The target is the universal stress protein UspA from Micromonosporaceae.

Target sequence: MVQREGRITGGFRDTDIVVGVDGSPSSKAALRWALAQARRTGARVQAVTSWEYPAYYGMGAVVPYEDFAATAGKILSESVQEALGVDEPDVPVLETVVAGHAAQVLIDKSAHAGLLVVGSRGHGAFTGTLLGSVSQHCAQHAHCPVVVVRGKG

Starting minibinder sequence: FGEKDLQFEAFREGGNLIVEFEMPSSILARAFESFKRATGKKDVLVIDEADLNLPQLVINEENAEELAEEFIRFLRAFLRRLEREAEEAEESN

In silico complex, binder last:
């Protein structure tokens, strides 16, 4: 008998909050805000991490095998656990690891979401409202409203 | 959120119209999600995780003032609806 792990299972929902996570401080701030918002609204959170092969993989060098998907998954799992903490019981979270460019992955997921949440890539105190390339691209092309969360830069 | 007087300040920075609202980011985000005019648009909410800074609607469009006015009208109606729903829930129970 396979027991359910206490997470919502199933397909996409148009009320999901999709949040992009790459382990950076701003992406963790985005995750914490998304979880708090979902708690208030009853939404499910889909926490999404992407990965790509580094450019040097095609340059003919002999390198050891690396499981980039597993590494991305660990970063995602640790980020979600950190954000939920020991006292955060009942926000349903779906963790998703996808191969691809981060912005495109998030844009694709936004087609089945009610809100896309991303972290700001702040460029220091002088440019603290400047969007990074991922957040700017999402703002231009997402299929649902986009919230940018300012975090520690 | 206020009953009649939504407080906001609008200003330009770097080609963007920025509307800064004196209200919780969570409520503004709910209204923004419901408004659903963002397809093909570059408007975005910028919020601070801890609400240390006021949330901002950022619009980079040629008709930014018209869009901001439209959103603000929607937001006022949204807030009135939330207030009526809260009053009705108390009366029903």
């Amino acid at each position: 008998m396979v027991q359910r792990e206490g997470r919502i299972t199933g397909g996409f929902r148009d009320t999901d909050i999709v949040v992009g996570v790459d382990g950076s401080p701003s992406s963790k701030a985005a995750l914490r805000w998304a979880l708090a918002q979902a708690r208030r609204t009853g939404a499910r959170v889909q926490a999404v991490t992407s990965w790509e092969y580094p450019a040097y993989y095609g340059m003919g060098a002999v390198v050891p095998y690396e499981d980039f998907a597993a590494t991305a998954g660990k970063i995602l799992s640790e980020s979600v656990q950190e954000a939920l903490g020991v006292d955060e019981p009942d926000v349903p979270v779906l963790e998703t690891v996808v191969a691809g460019h981060a912005a495109q992955v998030l844009i694709d997921k936004s087609a089945h979401a009610g809100l896309l949440v991303v972290g700001s890539r702040g460029h220091g105190a002088f440019t603290g409202t400047l969007l990074g390339s991922v957040s700017q691209h999402c703002a231009q092309h997402a299929h649902c409203p986009v919230v940018v969360v300012r975090g520690k830069g | 959120f206020g009953e009649k007087d939504l407080q906001f300040e609008a200003f330009r920075e770097g080609g963007n119209l920025i509307v800064e609202f004196e209200m919780p980011s969570s409520i503004l985000a709910r209204a923004f999600e419901s408004f659903k005019r963002a397809t093909g648009k570059k408007d975005v909410l910028v919020i601070d995780e801890a609400d240390l800074n006021l949330p901002q609607l950022v619009i980079n469009e040629e008709n930014a003032e018209e869009l901001a006015e439209e959103f603000i009208r929607f937001l006022r109606a949204f807030l009135r609806r939330l207030e009526r729903e809260a009053e009705e829930a108390e009366e029903s129970n």

All structures and binding outcomes described here are computed predictions, not measurements.

The first design, S25Y/S26H/A29Y, changes the binder's first helix. Ser25 hydrogen-bonds to target Trp33, Ala29 rests against the same residue, and Ser26 contacts target Gln37 and Arg40. It ranks far lower than the starting design, with no reliable binding pose. Three rings probably cannot fit where small side chains let the helix sit close.

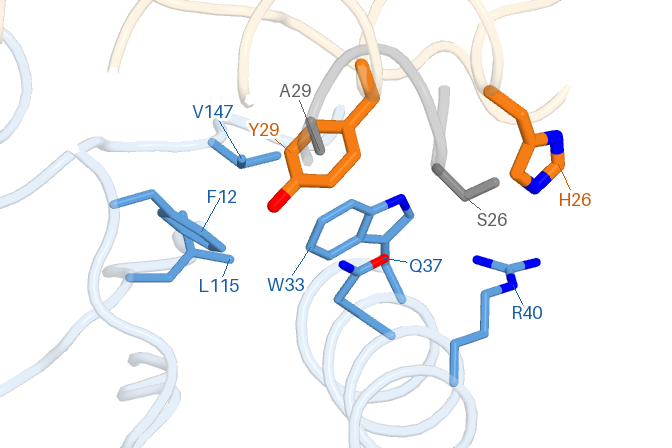
A29Y and S26H, with old side chains gray and new ones orange, near target Trp33, Gln37 and Arg40 in blue. Dashes in these pictures mark polar contacts in a single prediction; a bond that most other predictions lack is treated as absent in the text.

In E33R/L45S/D48F, binder Glu33 starts against target Gly114 and Leu115, and Asp48 grazes target Arg150. Binder Leu45 pairs its backbone with target Val146 and Val148 while covering Val147. The modelled interface deteriorates sharply, leaving no convincing complex. Serine would remove hydrophobic cover from the paired strands, though any of the three mutations could be responsible.

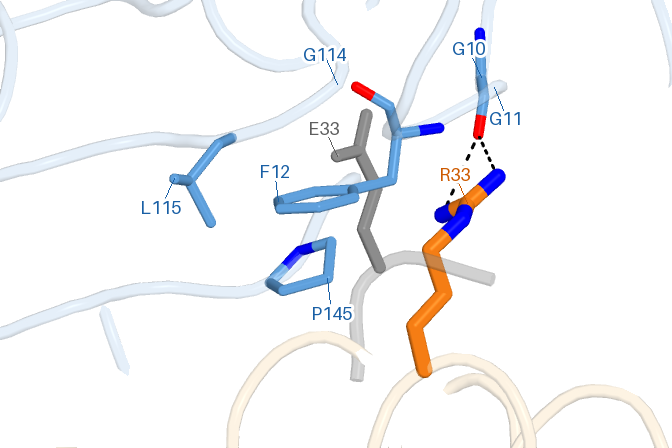
E33R beside target Gly114, Leu115 and Pro145.

V44L alone lengthens a binder strand residue nestled among target Ala139, Val146 and Val148. It is predicted to weaken binding greatly, and the binder has no dependable placement. Leucine favors a strand less than valine does and needs different space, which this particular interface may be unable to provide.

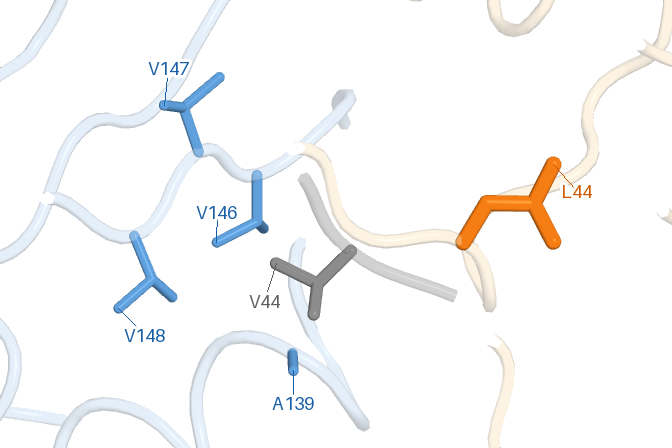
V44L laid onto the starting pose, with target Ala139, Val146 and Val148.

K41R/E49N alters two binder loop residues. Lys41 has no steady partner, whereas Glu49 touches target Ala29 and forms a salt bridge with target Arg32. The design scores far below the start and does not dock convincingly. Losing the charge that pairs with the arginine is the likeliest cause, although it is not tested alone.

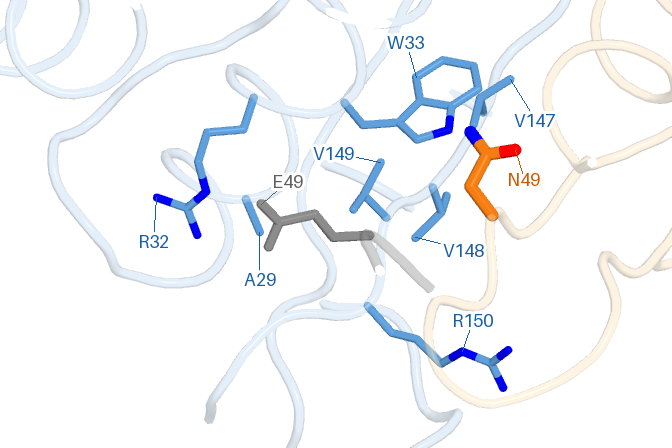
E49N laid onto the starting pose, near target Ala29 and Arg32.

L45Y/L54F replaces the binder leucine over target Val147 and another that makes a backbone hydrogen bond to target Arg150. Predicted binding is much weaker, with no trustworthy pose. The aromatic rings may crowd the paired strands or disturb the following loop.

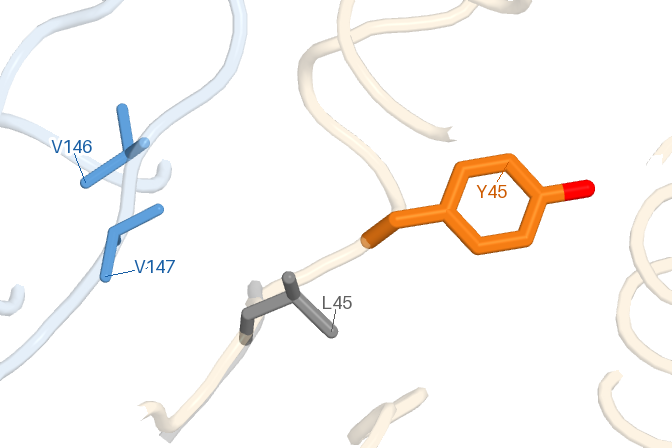
L45Y laid onto the starting pose, beside target Val146 and Val147.

E33G/L45Y puts the same tyrosine over target Val147 and removes the side chain touching target Gly114 and Leu115. This too ranks far lower, and no clear complex emerges. The recurrence casts suspicion on replacing binder Leu45, but glycine could also destabilize the helix.

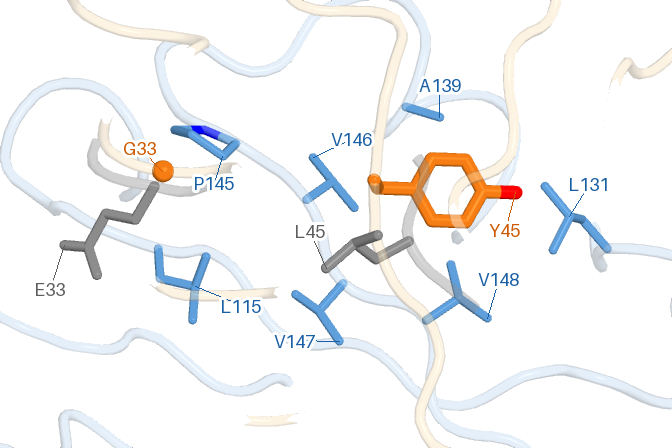
L45Y and E33G laid onto the starting pose, with target Leu115, Pro145 and Val147.

In E13L/K42H/L54R, binder Glu13 has no stable contact, Lys42 leans on target Gln140, and Leu54 has its backbone bond to target Arg150. The modelled interface deteriorates badly. Without a reliable pose the cause is unclear, though both loop mutations alter residues that touch the target.

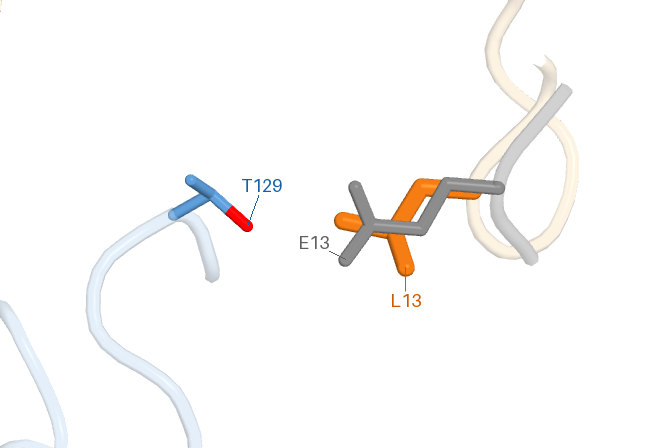
E13L laid onto the starting pose, near target Thr129.

K41N/D43L changes two binder residues at the entrance to the pairing strand, neither in steady contact with the target. It scores above the start and becomes the current lead. Asn41 hydrogen-bonds to the backbone of target His143 and touches Cys144, while Leu43 brushes target Val146. Binder Phe32 gains contact with target Leu115, Val146 and Val147, although the hydrogen bonds from binder Ser25 and Ser26 are lost. Removing two charges may let this segment settle closer to the target.

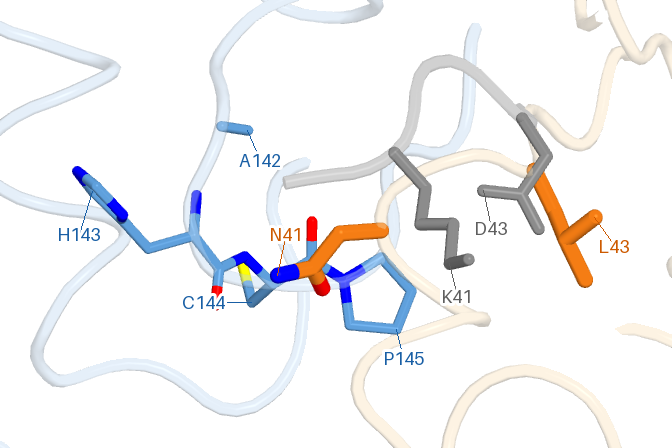
K41N and D43L, with the old binder laid onto the new pose, near target His143, Cys144 and Pro145.

On that background comes E33F/L43F/L45W. Binder Glu33 now only skims the target around Ile17 and Leu115, Leu43 lightly touches target Val146, and Leu45 still covers target Val147. The design ranks far below the current lead and has no credible pose. Added bulk along the strand plausibly obstructs backbone pairing, in keeping with the other designs that replace Leu45.

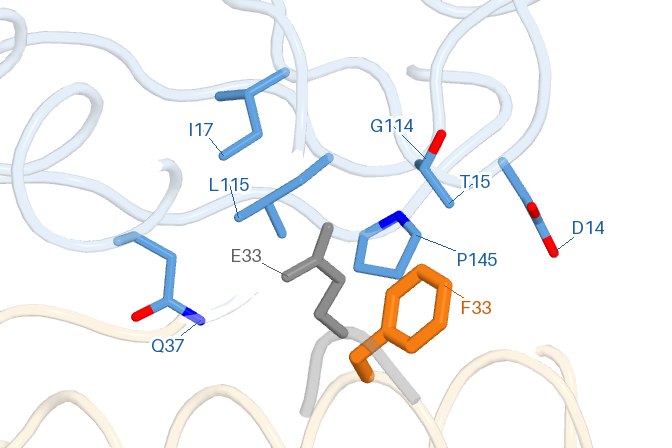
E33F among target Ile17, Gln37, Gly114 and Leu115.

E33W/V46A/I47V enlarges that same glutamate and trims two binder strand residues. Val46 lies against target Arg150, while Ile47 touches target Trp33 and Val149 and pairs with the backbone of Val148 and Arg150. The modelled interface improves, and all three mutations are carried forward. The binder's new Trp33 reaches target Ile17, Gly114 and Leu115. Val47 keeps the backbone pairing and the contact with target Trp33, Ala46 grazes target Val148, and both helix serines regain their hydrogen bonds. Better hydrophobic cover and a slimmer strand may both contribute.

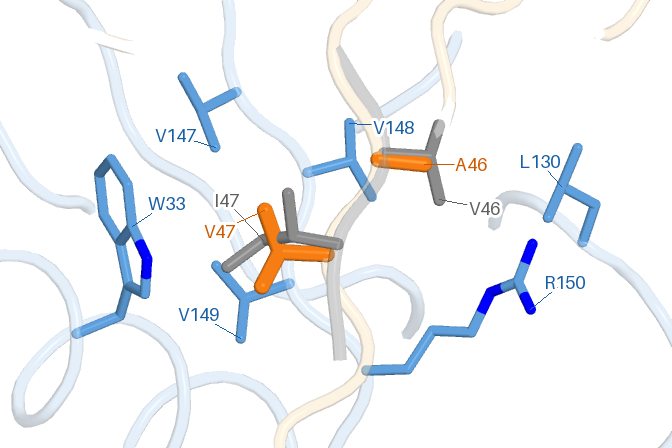
I47V and V46A beside target Trp33, Val148, Val149 and Arg150.

F32A removes the binder ring lying on target Pro145 and Val147. This single mutation is predicted to strengthen binding and joins the current lead. Ala32 scarcely reaches target Pro145, but the pose shifts. Binder Trp33 leaves target Ile17 and Leu115 to hydrogen-bond with the backbone of target Asp14, binder Arg37 forms a salt bridge with that aspartate, and binder Lys42 bonds to the backbone of target Ala142. Despite its own contacts, the phenylalanine seems to hold the binder away from this arrangement.

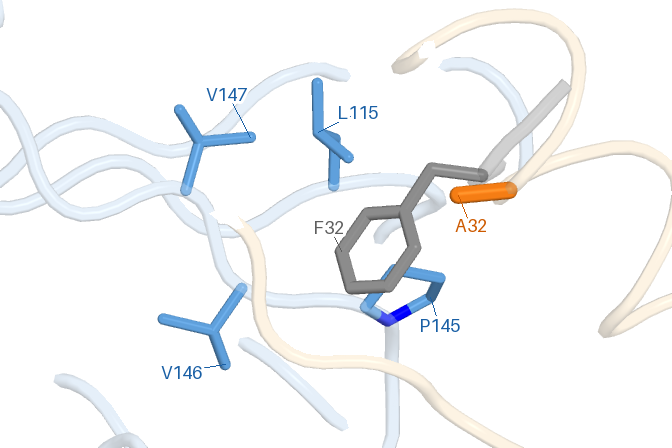
F32A near target Leu115, Pro145 and Val147.

G14M/A29L/V44I enlarges three binder residues: Gly14, in a loop with no steady contact, Ala29 against target Trp33, and Val44 against target Ala139. It scores far below the current lead. Leu29 and Ile44 keep those partners and Met14 finds target Leu130, but the binder moves, and its Ser25, Ser26 and Arg30 lose their hold on target Trp33, Gln37 and Thr41. Leu29 may wedge the helices apart, as tyrosine may in the first design, though neither is tested alone.

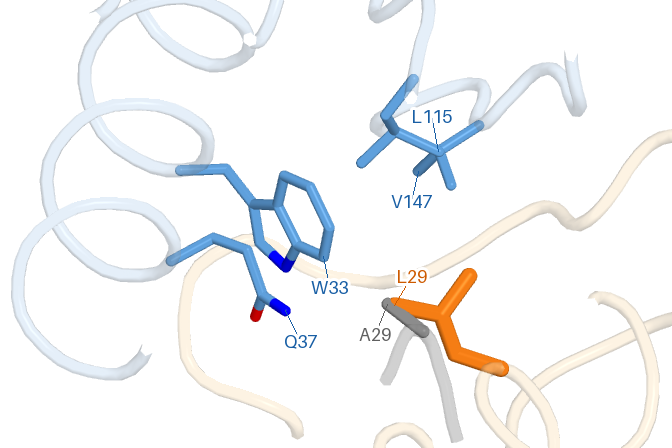
A29L beside target Trp33 and Gln37.

W33M/V44L replaces the binder tryptophan that bonds to target Asp14 and touches Thr15 and Gly114, along with the valine on target Ala139. Predicted binding is essentially unchanged, so the current lead stays. Met33 lacks the hydrogen bond but contacts target Thr15, Gly114 and Leu115, and Leu44 reaches target Phe126, Ala139 and Val146. Gains at binder Val47 may offset losses at Glu13 and Glu49. Leucine at position 44, so costly in the starting design, is tolerated here, perhaps because the interface has shifted and gained other supports.

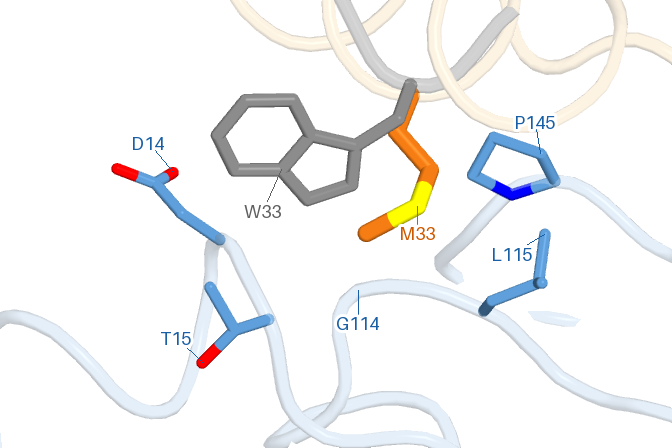
W33M with target Asp14, Thr15, Gly114 and Leu115.

Q56L changes a residue on the binder's fourth strand that rests on target Phe126. The design ranks about level with the current lead and is not kept. Leu56 touches the same ring, while binder Val58 loses it and binder Val47 loses target Val147. Extra hydrophobicity here apparently offers no net benefit.

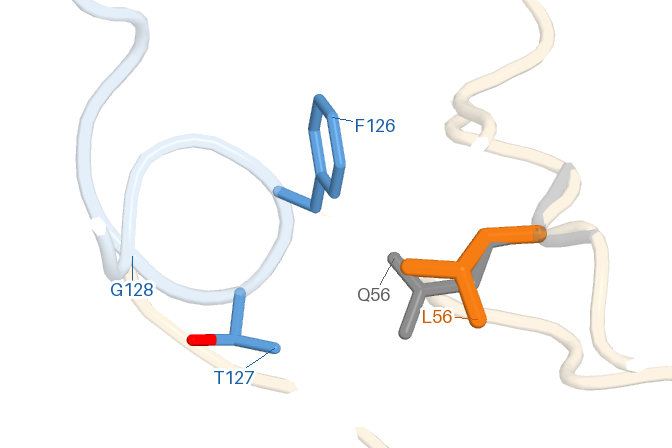
Q56L near target Phe126, Thr127 and Gly128.

R30M/V44L alters binder Arg30, which lies against target Thr41, and Val44, against target Ala139. The modelled interface holds steady, and neither mutation is retained. Met30 still touches target Thr41, suggesting that this contact needs the side chain's nonpolar length more than its charge. Leu44 adds target Val146, while binder Val58 loses target Phe126.

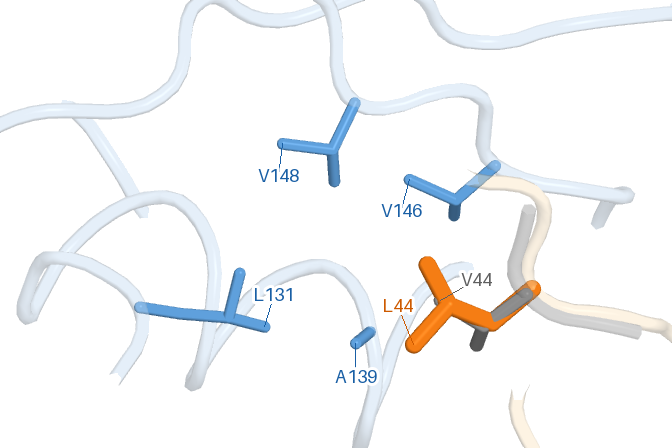
V44L among target Leu131, Ala139, Val146 and Val148.

The best design overall carries F32A/E33W/K41N/D43L/V46A/I47V. It ranks far higher than the start, and its interface is predicted with confidence.

Final sequence: FGEKDLQFEAFREGGNLIVEFEMPSSILARAAWSFKRATGNKLVLAVDEADLNLPQLVINEENAEELAEEFIRFLRAFLRRLEREAEEAEESN

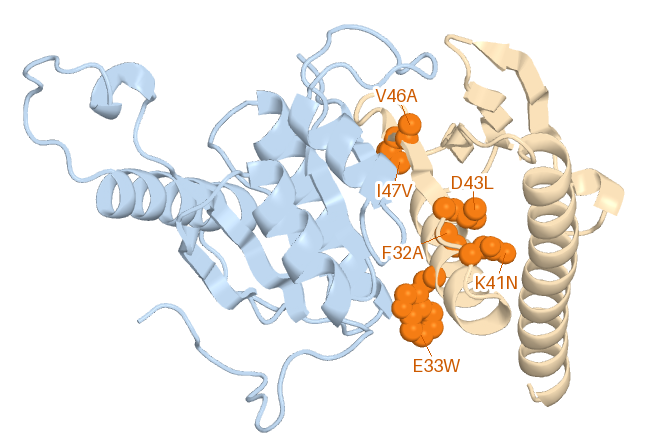
The whole final complex, with the target pale blue, the binder pale orange and side chains that differ from the start as orange spheres.

The predictions favor a binder that pairs a strand with the target's, using the backbone of positions 43, 45, 47 and 49 against target Val146, Val148 and Arg150. Modest aliphatic side chains suit this strand: leucine at 43 and 45, alanine at 46, and valine at 44 and 47. Leucine at 44 is tolerated only in the later backgrounds. At one end binder Lys42, next to Asn41, lies along target Ala142 to Pro145, and at the other binder Glu49 supplies a negative charge for target Arg32. Binder Ala46, Gln56 and Val58 gather around target Phe126, and binder Glu13 hydrogen-bonds to target Thr127.

On the binder helix, the predictions favor small residues at 25, 26 and 29, facing target Trp33 and Gln37, and alanine over phenylalanine at 32, the only gain traced to a single mutation. Position 33 accommodates a large nonpolar side chain, tryptophan or methionine, near target Thr15 and Gly114, while binder Arg37 pairs with target Asp14. The changes to avoid, all inferred from combined mutations, are adding bulk at binder position 29, swapping Leu45 for serine or an aromatic residue, and removing the charge of Glu49.